# Reading a nanobody's interface with peptide deformylase

The target is peptide deformylase from Acetobacter syzygii: MTVQPIIFFPDQRLKQICAPVIEFDNALRTLTVDLLDTLRAAPGIGITAPHIGINQRVVLLDLPQSNMPEIYINPEITWLSDNKKQNEEGSISMPGISAPVERSVTIRFCYTDLYGKEHTEEADGLRSICLQHEIDQLNGIFWIQRLSALRRTRLLTRYKNI

The starting binder is a 120-residue nanobody: QVQLQESGGGLVQPGGSLRLSCAASGSISSFHKMGWYRQDPGKGRELVALITSRLSTYYAGSVKGRFTISRDNAKNTVYLEMSSLKPEDTAVYYCNAQKLRASMLAEQFWGQGTQVTVSS

A model of the two together, with the target as the first chain:
Amino acid sequence: MTVQPIIFFPDQRLKQICAPVIEFDNALRTLTVDLLDTLRAAPGIGITAPHIGINQRVVLLDLPQSNMPEIYINPEITWLSDNKKQNEEGSISMPGISAPVERSVTIRFCYTDLYGKEHTEEADGLRSICLQHEIDQLNGIFWIQRLSALRRTRLLTRYKNI
Amino acid sequence: QVQLQESGGGLVQPGGSLRLSCAASGSISSFHKMGWYRQDPGKGRELVALITSRLSTYYAGSVKGRFTISRDNAKNTVYLEMSSLKPEDTAVYYCNAQKLRASMLAEQFWGQGTQVTVSS
């Protein structure tokens, strides 16, 4: 149970497609504890296993409106609303920088909990944005890849000057 | 920009009590997480206690049952009540506040730290 080092952009591990979790065992539970400790010590509201260099499909959210962290194993978006909105996004893997990113307002998704039970849910608002952001990360899509080429270039110039 | 000022540190005997205060220069109601970290020389900062804007609390295992975190939004202050203090609690204690500025990234604010020394 320890705070783990965060992987920072442009580390190539942020571009890997993560493997599904197959075993719902003590190693998985240890991973989620390490992710939570790391998230709590970091300036963020969500984390994935690849953010600490682990190639597994695990997402944790610690949203301001929630009393408990939310744990999502093997999450997958199954539907995206046509209604979309821009929202300012950043990443604990790219400190000090943010930019507007377009996301669907509402999503439907499935996931497995720590005990191997499957769930299907709908999310909106901040939770929808965070799930889209973090599931992208499991698919090797770092958030700046959702920006236009021009905006991404300008953002990278700003980041280098930090 | 909000600034954080810790107070209440000092020298105390083992088994004693202290109350640390973290006063903010502005409203703390917009901070979704506030907490206390501590640091030994040559080591990184470790989370001691955390309180959310919804008043949920989290404690490091080494302090659970002995320390209590609370927040008073009217006074823009966060407190750490420390009891049954042990020599291993000796550290510089830092106040931390987080304000959500962007999805997935919070802005952090740190105090300057206050020394707590537990020694006979």
């Amino acid at each position: 149970m320890t705070v783990q080092p965060i992987i920072f952009f442009p580390d190539q591990r942020l571009k890997q497609i993560c493997a599904p979790v197959i075993e719902f065992d003590n190693a998985l539970r240890t991973l989620t504890v390490d992710l939570l400790d790391t998230l709590r010590a970091a300036p963020g509201i969500g984390i994935t296993a690849p953010h600490i260099g682990i190639n597994q499909r695990v997402v944790l959210l610690d949203l301001p409106q929630s009393n408990m962290p939310e744990i999502y194993i093997n999450p997958e978006i199954t539907w995206l609303s046509d209604n979309k909105k821009q929202n300012e996004e950043g990443s604990i893997s790219m400190p000090g920088i943010s930019a507007p990113v377009e996301r669907s307002v509402t999503i439907r998704f499935c996931y497995t909990d720590l005990y191997g039970k499957e769930h299907t849910e709908e999310a909106d608002g901040l939770r929808s944005i965070c799930l889209q952001h973090e599931i992208d990360q499991l698919n090797g899509i770092f958030w700046i890849q959702r920006l236009s080429a021009l905006r991404r270039t300008r953002l990278l110039t700003r980041y280098k000057n930090i | 920009q909000v600034q954080l000022q810790e107070s209440g540190g000092g020298l105390v005997q083992p088994g004693g009590s202290l109350r640390l205060s973290c006063a903010a220069s502005g409203s703390i109601s917009s901070f979704h997480k506030m907490g206390w970290y501590r640091q030994d020389p040559g080591k990184g900062r470790e989370l001691v206690a955390l309180i959310t804007s919804r008043l949920s609390t989290y404690y490091a295992g080494s302090v659970k049952g002995r320390f209590t975190i609370s927040r008073d939004n009217a006074k823009n202050t966060v407190y750490l009540e420390m009891s049954s203090l042990k020599p291993e609690d000796t550290a510089v204690y830092y106040c931390n506040a987080q304000k959500l500025r962007a999805s997935m990234l919070a802005e952090q604010f740190w105090g300057q730290g206050t020394q707590v020394t537990v020694s006979s």

The binder's CDR3 loop lies against target residues P43–G46 and E88–G90 and reaches a helix bearing C130, H133 and E134. Its CDR1, CDR2 and framework meet the target around R40 and the P64–N67 loop. Residues are numbered sequentially along each chain, without an antibody numbering scheme.

All structures and binding effects here are computed and would need experiments to confirm them. Each variant is made from, and compared with, the current lead, the best design up to that point.

## 1. M104→W

How does the M104→W variant fare against the target compared with the starting design?

Prediction: It fares far worse. The binder's M104, in CDR3, nestles among target residues I45, G46, C130, H133 and E134. With tryptophan there is no reliable pose from which to read contacts, but its broad, rigid rings are plausibly too large for this pocket. Methionine stays.

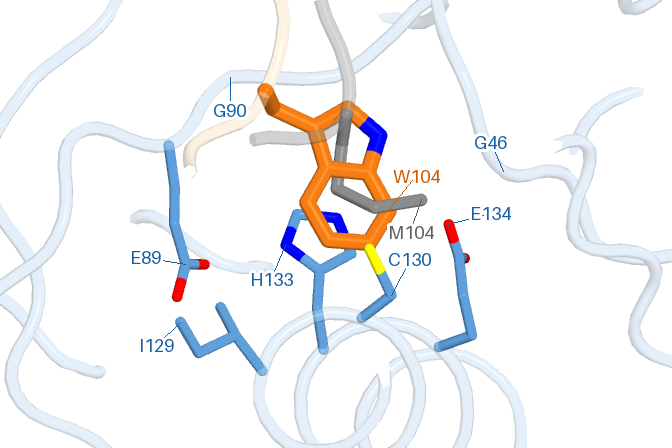
M104→W near target residues G46, C130, H133 and E134, with the old side chain gray, the new one orange and the target's residues blue. Each close-up shows one of several predicted models, with close polar atoms joined by dashes; a bond that most other predictions lack is treated as absent in the text.

## 2. M104→I

For binding to the target, is M104→I an upgrade or a downgrade?

Prediction: A downgrade. Again the model cannot place the binder with confidence. Isoleucine is hydrophobic and close to methionine in size, but branches next to the backbone. Together with tryptophan, this suggests that the pocket suits a slender, flexible chain. M104 is retained.

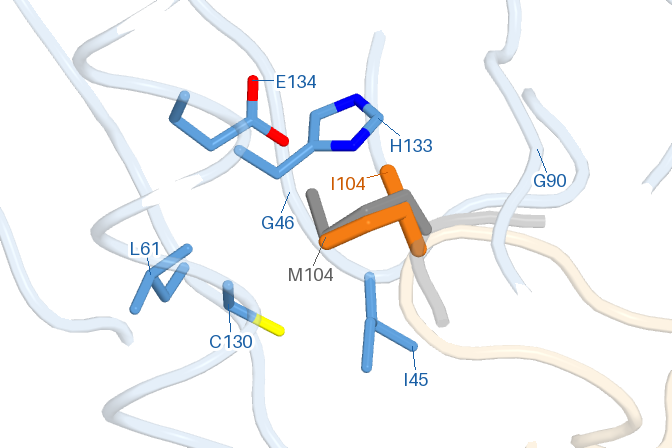
M104→I near target residues I45, G46, C130 and H133.

## 3. Y58→H

Does the Y58→H variant bind the target more tightly than the current lead does?

Prediction: Yes, more tightly. The binder's Y58, in CDR2, only grazes target R40. Histidine rests against both D37 and R40 and hydrogen-bonds to D37, so the smaller polar ring appears to suit this charged helix surface. Elsewhere, binder residues L47 and Q98 gain packing, while R54 and Q98 lose hydrogen bonds to the target backbone. This variant becomes the lead.

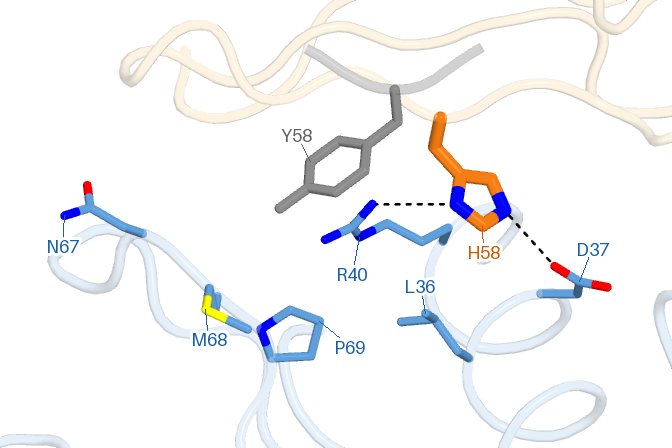
Y58→H near target residues L36, D37 and R40.

## 4. A106→L

If A106→L went into the binder, would the complex be more or less stable?

Prediction: More stable. The binder's A106, in CDR3, touches target P43 and shares a backbone hydrogen bond with it. Leucine keeps both interactions and extends to G44 and I45, probably covering nonpolar surface that alanine leaves open. Binder H32 also gains a hydrogen bond to the backbone of target D62. The swap is carried forward.

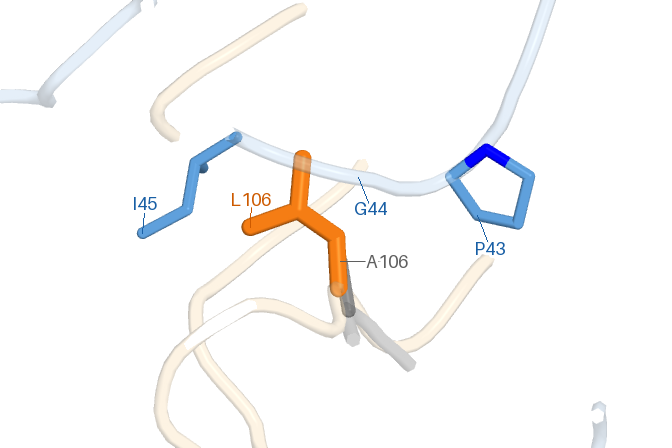
A106→L near target residues P43, G44 and I45.

## 5. L106→I

What would you expect L106→I to do to the strength of binding, if anything?

Prediction: Probably weaken it greatly. Isoleucine keeps the interactions with target P43 but loses leucine's reach to G44 and I45. The pose shifts, and binder K33 trades hydrogen bonds to the target's L39 and A42 backbone for contacts at D62–P64, including a salt bridge. Since the side chains are isomers, the position of the branch seems to matter. Leucine stays.

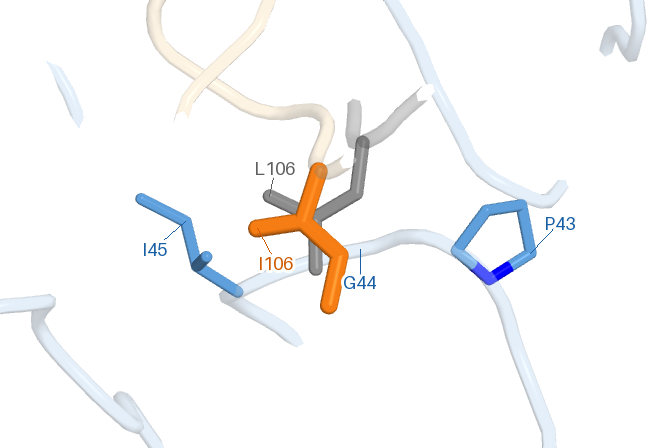
L106→I near target residues P43, G44 and I45.

## 6. L50→F

Should I expect L50→F to leave binding intact, or change it?

Prediction: Change it, much for the worse. Both side chains at this CDR2 position lie against target R40. With phenylalanine, however, binder H58 loses its hydrogen bond to target D37, and binder K33 exchanges one to the G44 backbone for one to the R40 backbone. The bulky ring may be disturbing its neighbours. The lead keeps L50.

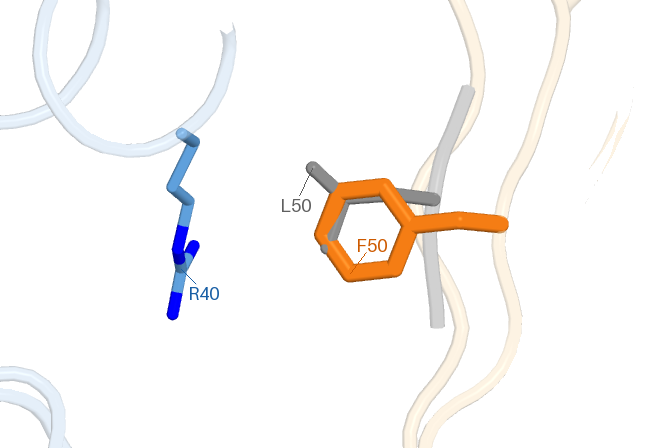
L50→F beside target residue R40.

## 7. R54→M

How does the R54→M variant fare compared with the current lead?

Prediction: It fares about equally. The binder's R54, in CDR2, lies along target Q65 and N67 and hydrogen-bonds to N67. Methionine touches Q65, S66 and N67 without that bond. Neither the bond nor the positive charge appears essential. The lead is unchanged.

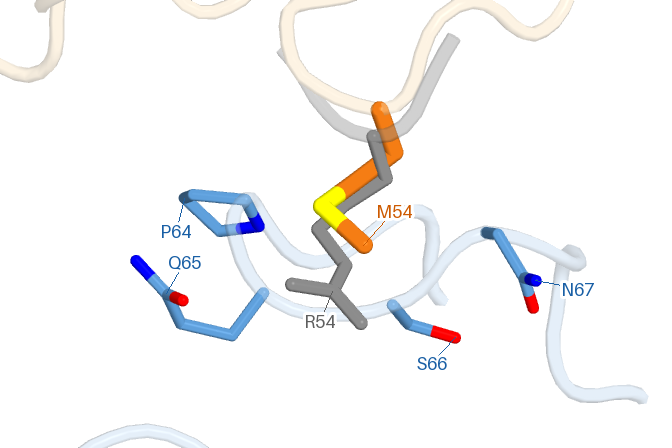
R54→M near target residues Q65, S66 and N67.

## 8. Q98→R

For binding, is Q98→R an upgrade or a downgrade?

Prediction: A large downgrade. The binder's Q98, at the base of CDR3, sits against target P43. Arginine gives up that contact and hydrogen-bonds to the R40 backbone. The pose shifts, with binder K33 again losing its bonds to target L39 and A42 and pairing with D62. The longer, charged chain may dislodge the binder in a way that new polar contacts cannot offset. Glutamine stays.

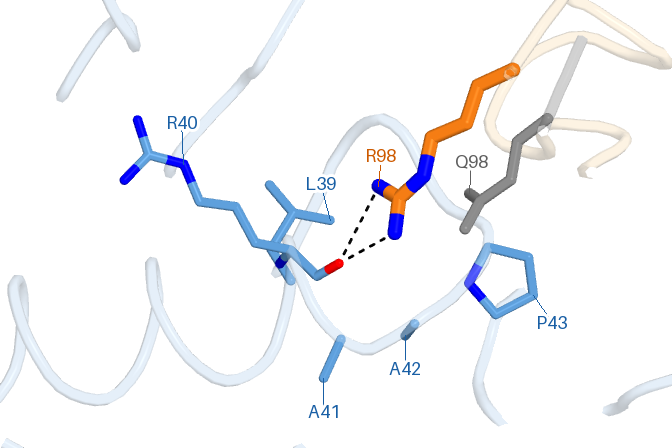
Q98→R near target residues R40, A42 and P43.

## 9. R54→Q

Does the R54→Q variant bind more tightly than the current lead does?

Prediction: No, about as tightly. Like methionine, glutamine lies along target Q65, S66 and N67 and lacks arginine's hydrogen bond to N67. This loop seems to accept polar and nonpolar neutral partners alike. R54 remains.

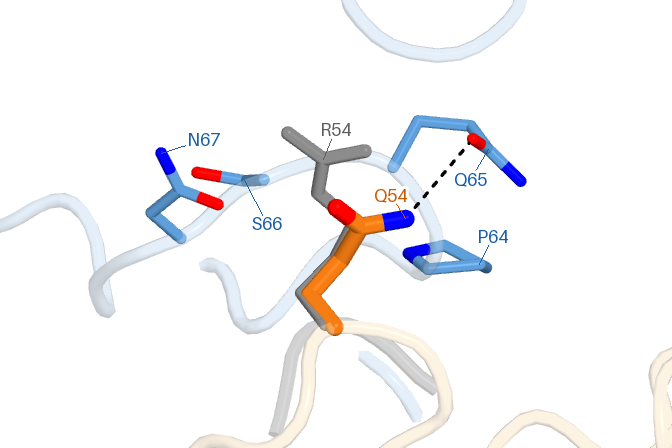
R54→Q near target residues Q65, S66 and N67.

## 10. S103→L

With S103→L in the binder, would the complex be more or less stable?

Prediction: More stable. The binder's S103, in CDR3, touches target E89 and forms backbone hydrogen bonds with E88 and G90. Leucine preserves those bonds while its side chain meets N87, L126 and I129, and burying it against the latter hydrophobic pair likely helps.

Nearby, binder M104 gains a backbone bond with target I92 and binder L105 reaches S91 and P95, although binder L100 leaves I45. The swap joins the lead.

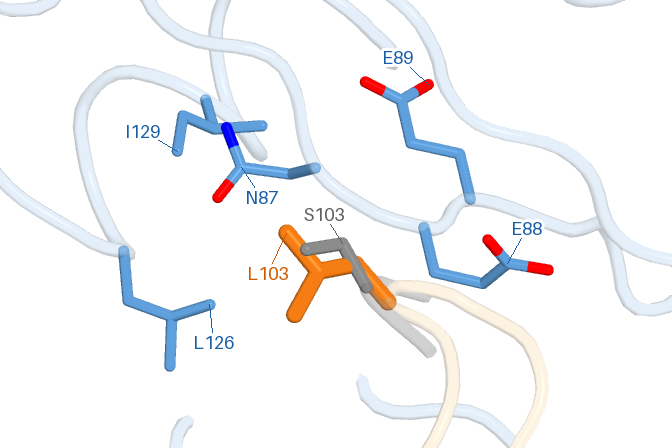
S103→L near target residues N87, L126 and I129.

## 11. L103→Q

What would you expect L103→Q to do to binding strength?

Prediction: Probably weaken it. Glutamine keeps the backbone bonds and still reaches target L126 and I129, but touches E88 and E89 in place of N87. Binder M104 also loses its bond with target I92. A polar amide is presumably a poorer match for the hydrophobic patch, even when it can reach it. Leucine stays.

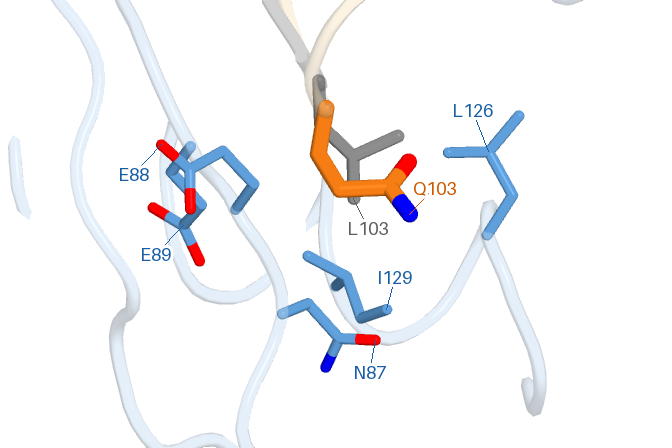
L103→Q near target residues E88, E89, L126 and I129.

## 12. R54→E

Should I expect R54→E to leave binding intact, or change it?

Prediction: Change it, sharply for the worse. Glutamate loses arginine's bond to target N67 and touches Q65, S66 and N67, just as the tolerated methionine and glutamine do, so those contacts do not explain the drop. Negative charge is the likely cause, perhaps through repulsion from acidic target residues or the cost of shedding water. The swap is discarded.

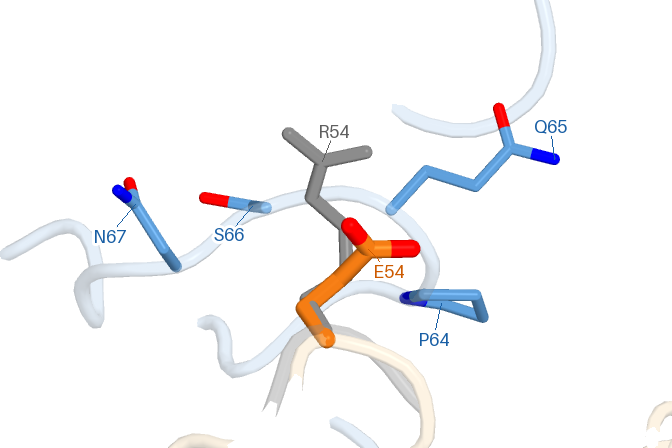
R54→E near target residues Q65, S66 and N67.

## 13. A102→N

How does the A102→N variant fare against the target?

Prediction: It fares far worse than the current lead. The binder's A102, in CDR3, sits against target E88 and E89, whereas asparagine touches only E88. Binder M104 also loses contact with target I45, and binder L47 and H58 lose some packing on the R40 helix. A larger polar group may keep the loop from seating closely. Alanine stays.

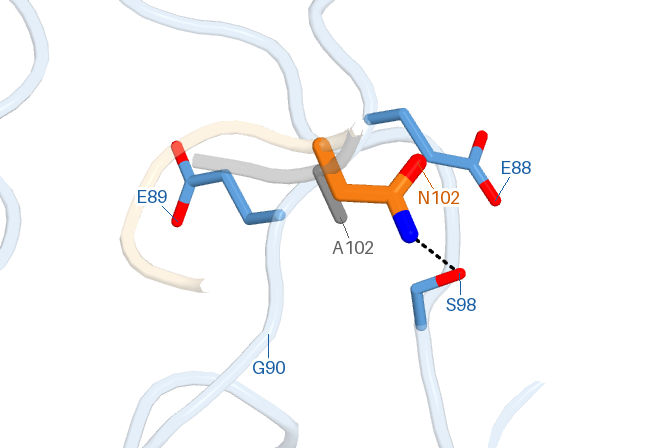
A102→N near target residues E88, E89 and G90.

## 14. H58→Q

Is H58→Q an upgrade or a downgrade for binding?

Prediction: A large downgrade. In the lead, binder H58 rests on target L36, D37 and R40 and hydrogen-bonds to D37. Glutamine bonds to both D37 and R40 and touches M1, but loses the packing on L36 and D37. Binder L47 also comes away from R40. Hydrogen bonding alone appears insufficient here, and histidine's compact ring probably supplies a fit that neither glutamine nor tyrosine matches. H58 is kept.

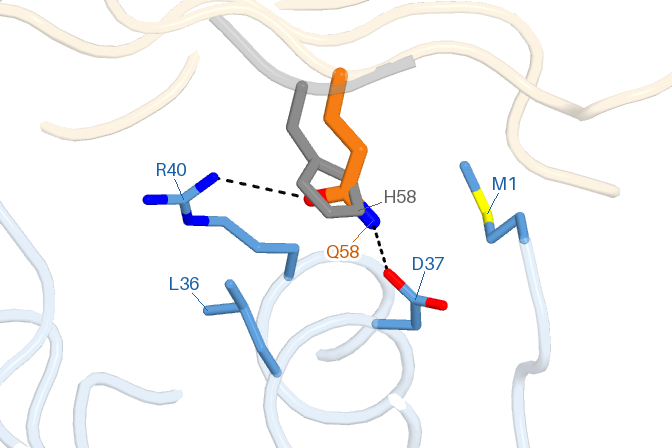
H58→Q near target residues M1, L36, D37 and R40.

## 15. R54→V

Does the R54→V variant bind more tightly than the current lead does?

Prediction: No, about as tightly. The short valine only brushes target P64, S66 and N67, giving up arginine's packing and hydrogen bond. As with glutamate, binder S56 gains a bond to the N67 backbone and binder H58 leaves target L36. Those shared changes are thus unlikely to explain glutamate's penalty, which points again to charge. The lead keeps R54.

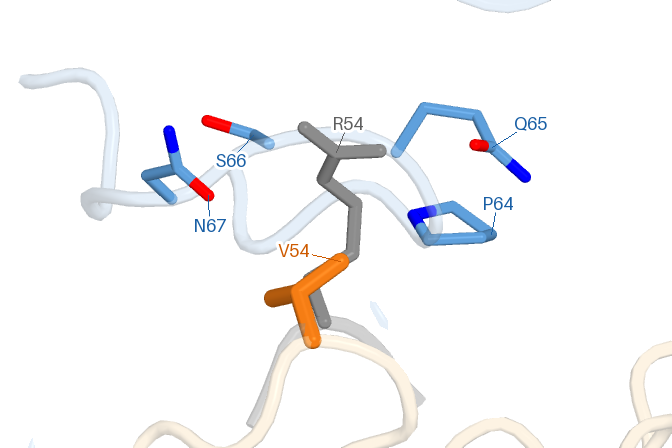
R54→V near target residues P64, S66 and N67.

## 16. L50→M

If L50→M went into the binder, would the complex be more or less stable?

Prediction: About equally stable. Methionine lies against target R40 just as leucine does. A flexible chain of similar size can probably settle in where phenylalanine's ring is awkward. Leucine remains.

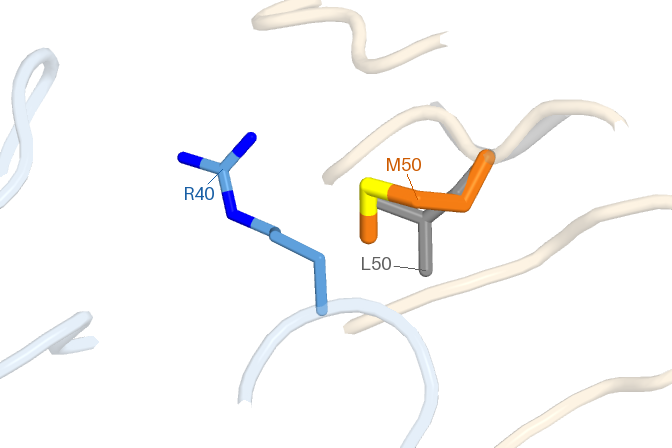
L50→M beside target residue R40.

## 17. S53→N

What would you expect S53→N to do to binding strength, if anything?

Prediction: Probably nothing. The binder's S53, in CDR2, makes only glancing contact with target P64, while asparagine hydrogen-bonds to its backbone. Such a bond may simply replace one with water, yielding little net gain. Serine stays.

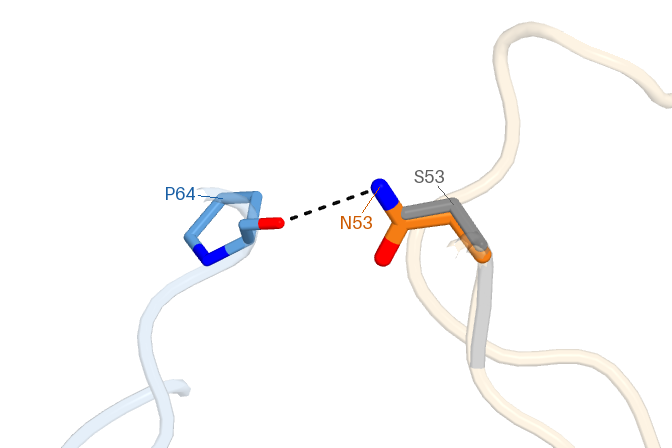
S53→N beside target residue P64.

## The resulting design

The best design overall carries Y58→H/S103→L/A106→L. It is predicted to bind far better than the starting nanobody, and its interface is modelled with confidence.

Its sequence is: QVQLQESGGGLVQPGGSLRLSCAASGSISSFHKMGWYRQDPGKGRELVALITSRLSTHYAGSVKGRFTISRDNAKNTVYLEMSSLKPEDTAVYYCNAQKLRALMLLEQFWGQGTQVTVSS

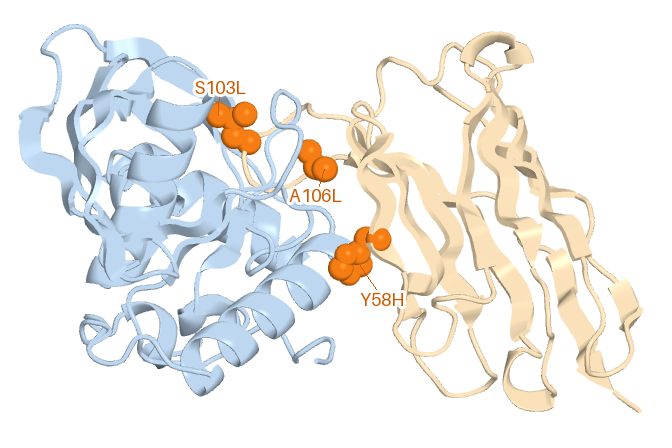
The whole final complex, with the target pale blue, the binder pale orange and the side chains that differ from the start as orange spheres.

## What this target wants from a binder

The predictions favor a closely fitted, largely hydrophobic CDR3. They prefer slender methionine at binder position 104, in the pocket by target C130 and H133, with leucine at 103 against L126 and I129 and leucine at 106 across P43–I45. Backbone hydrogen bonds to target P43, E88, G90 and I92 accompany this packing. Small alanine suits binder position 102, and glutamine suits 98.

On the target's R40 helix, the predictions favor histidine at binder position 58, which combines ring packing with a bond to D37, and leucine or methionine at 50. Binder K33 bonds to the target backbone at L39, A42 and G44, though it is never itself swapped. Positions facing the P64–N67 loop are more forgiving: 53 accepts serine or asparagine, and 54 accepts arginine, methionine, glutamine or valine.

The predictions argue against large rings at binder positions 50 and 104, isoleucine at 104 and 106, amides at 58, 102 and 103, arginine at 98, and negative charge at 54. Across these variants, they reward well-matched shape and packing more consistently than an added hydrogen bond.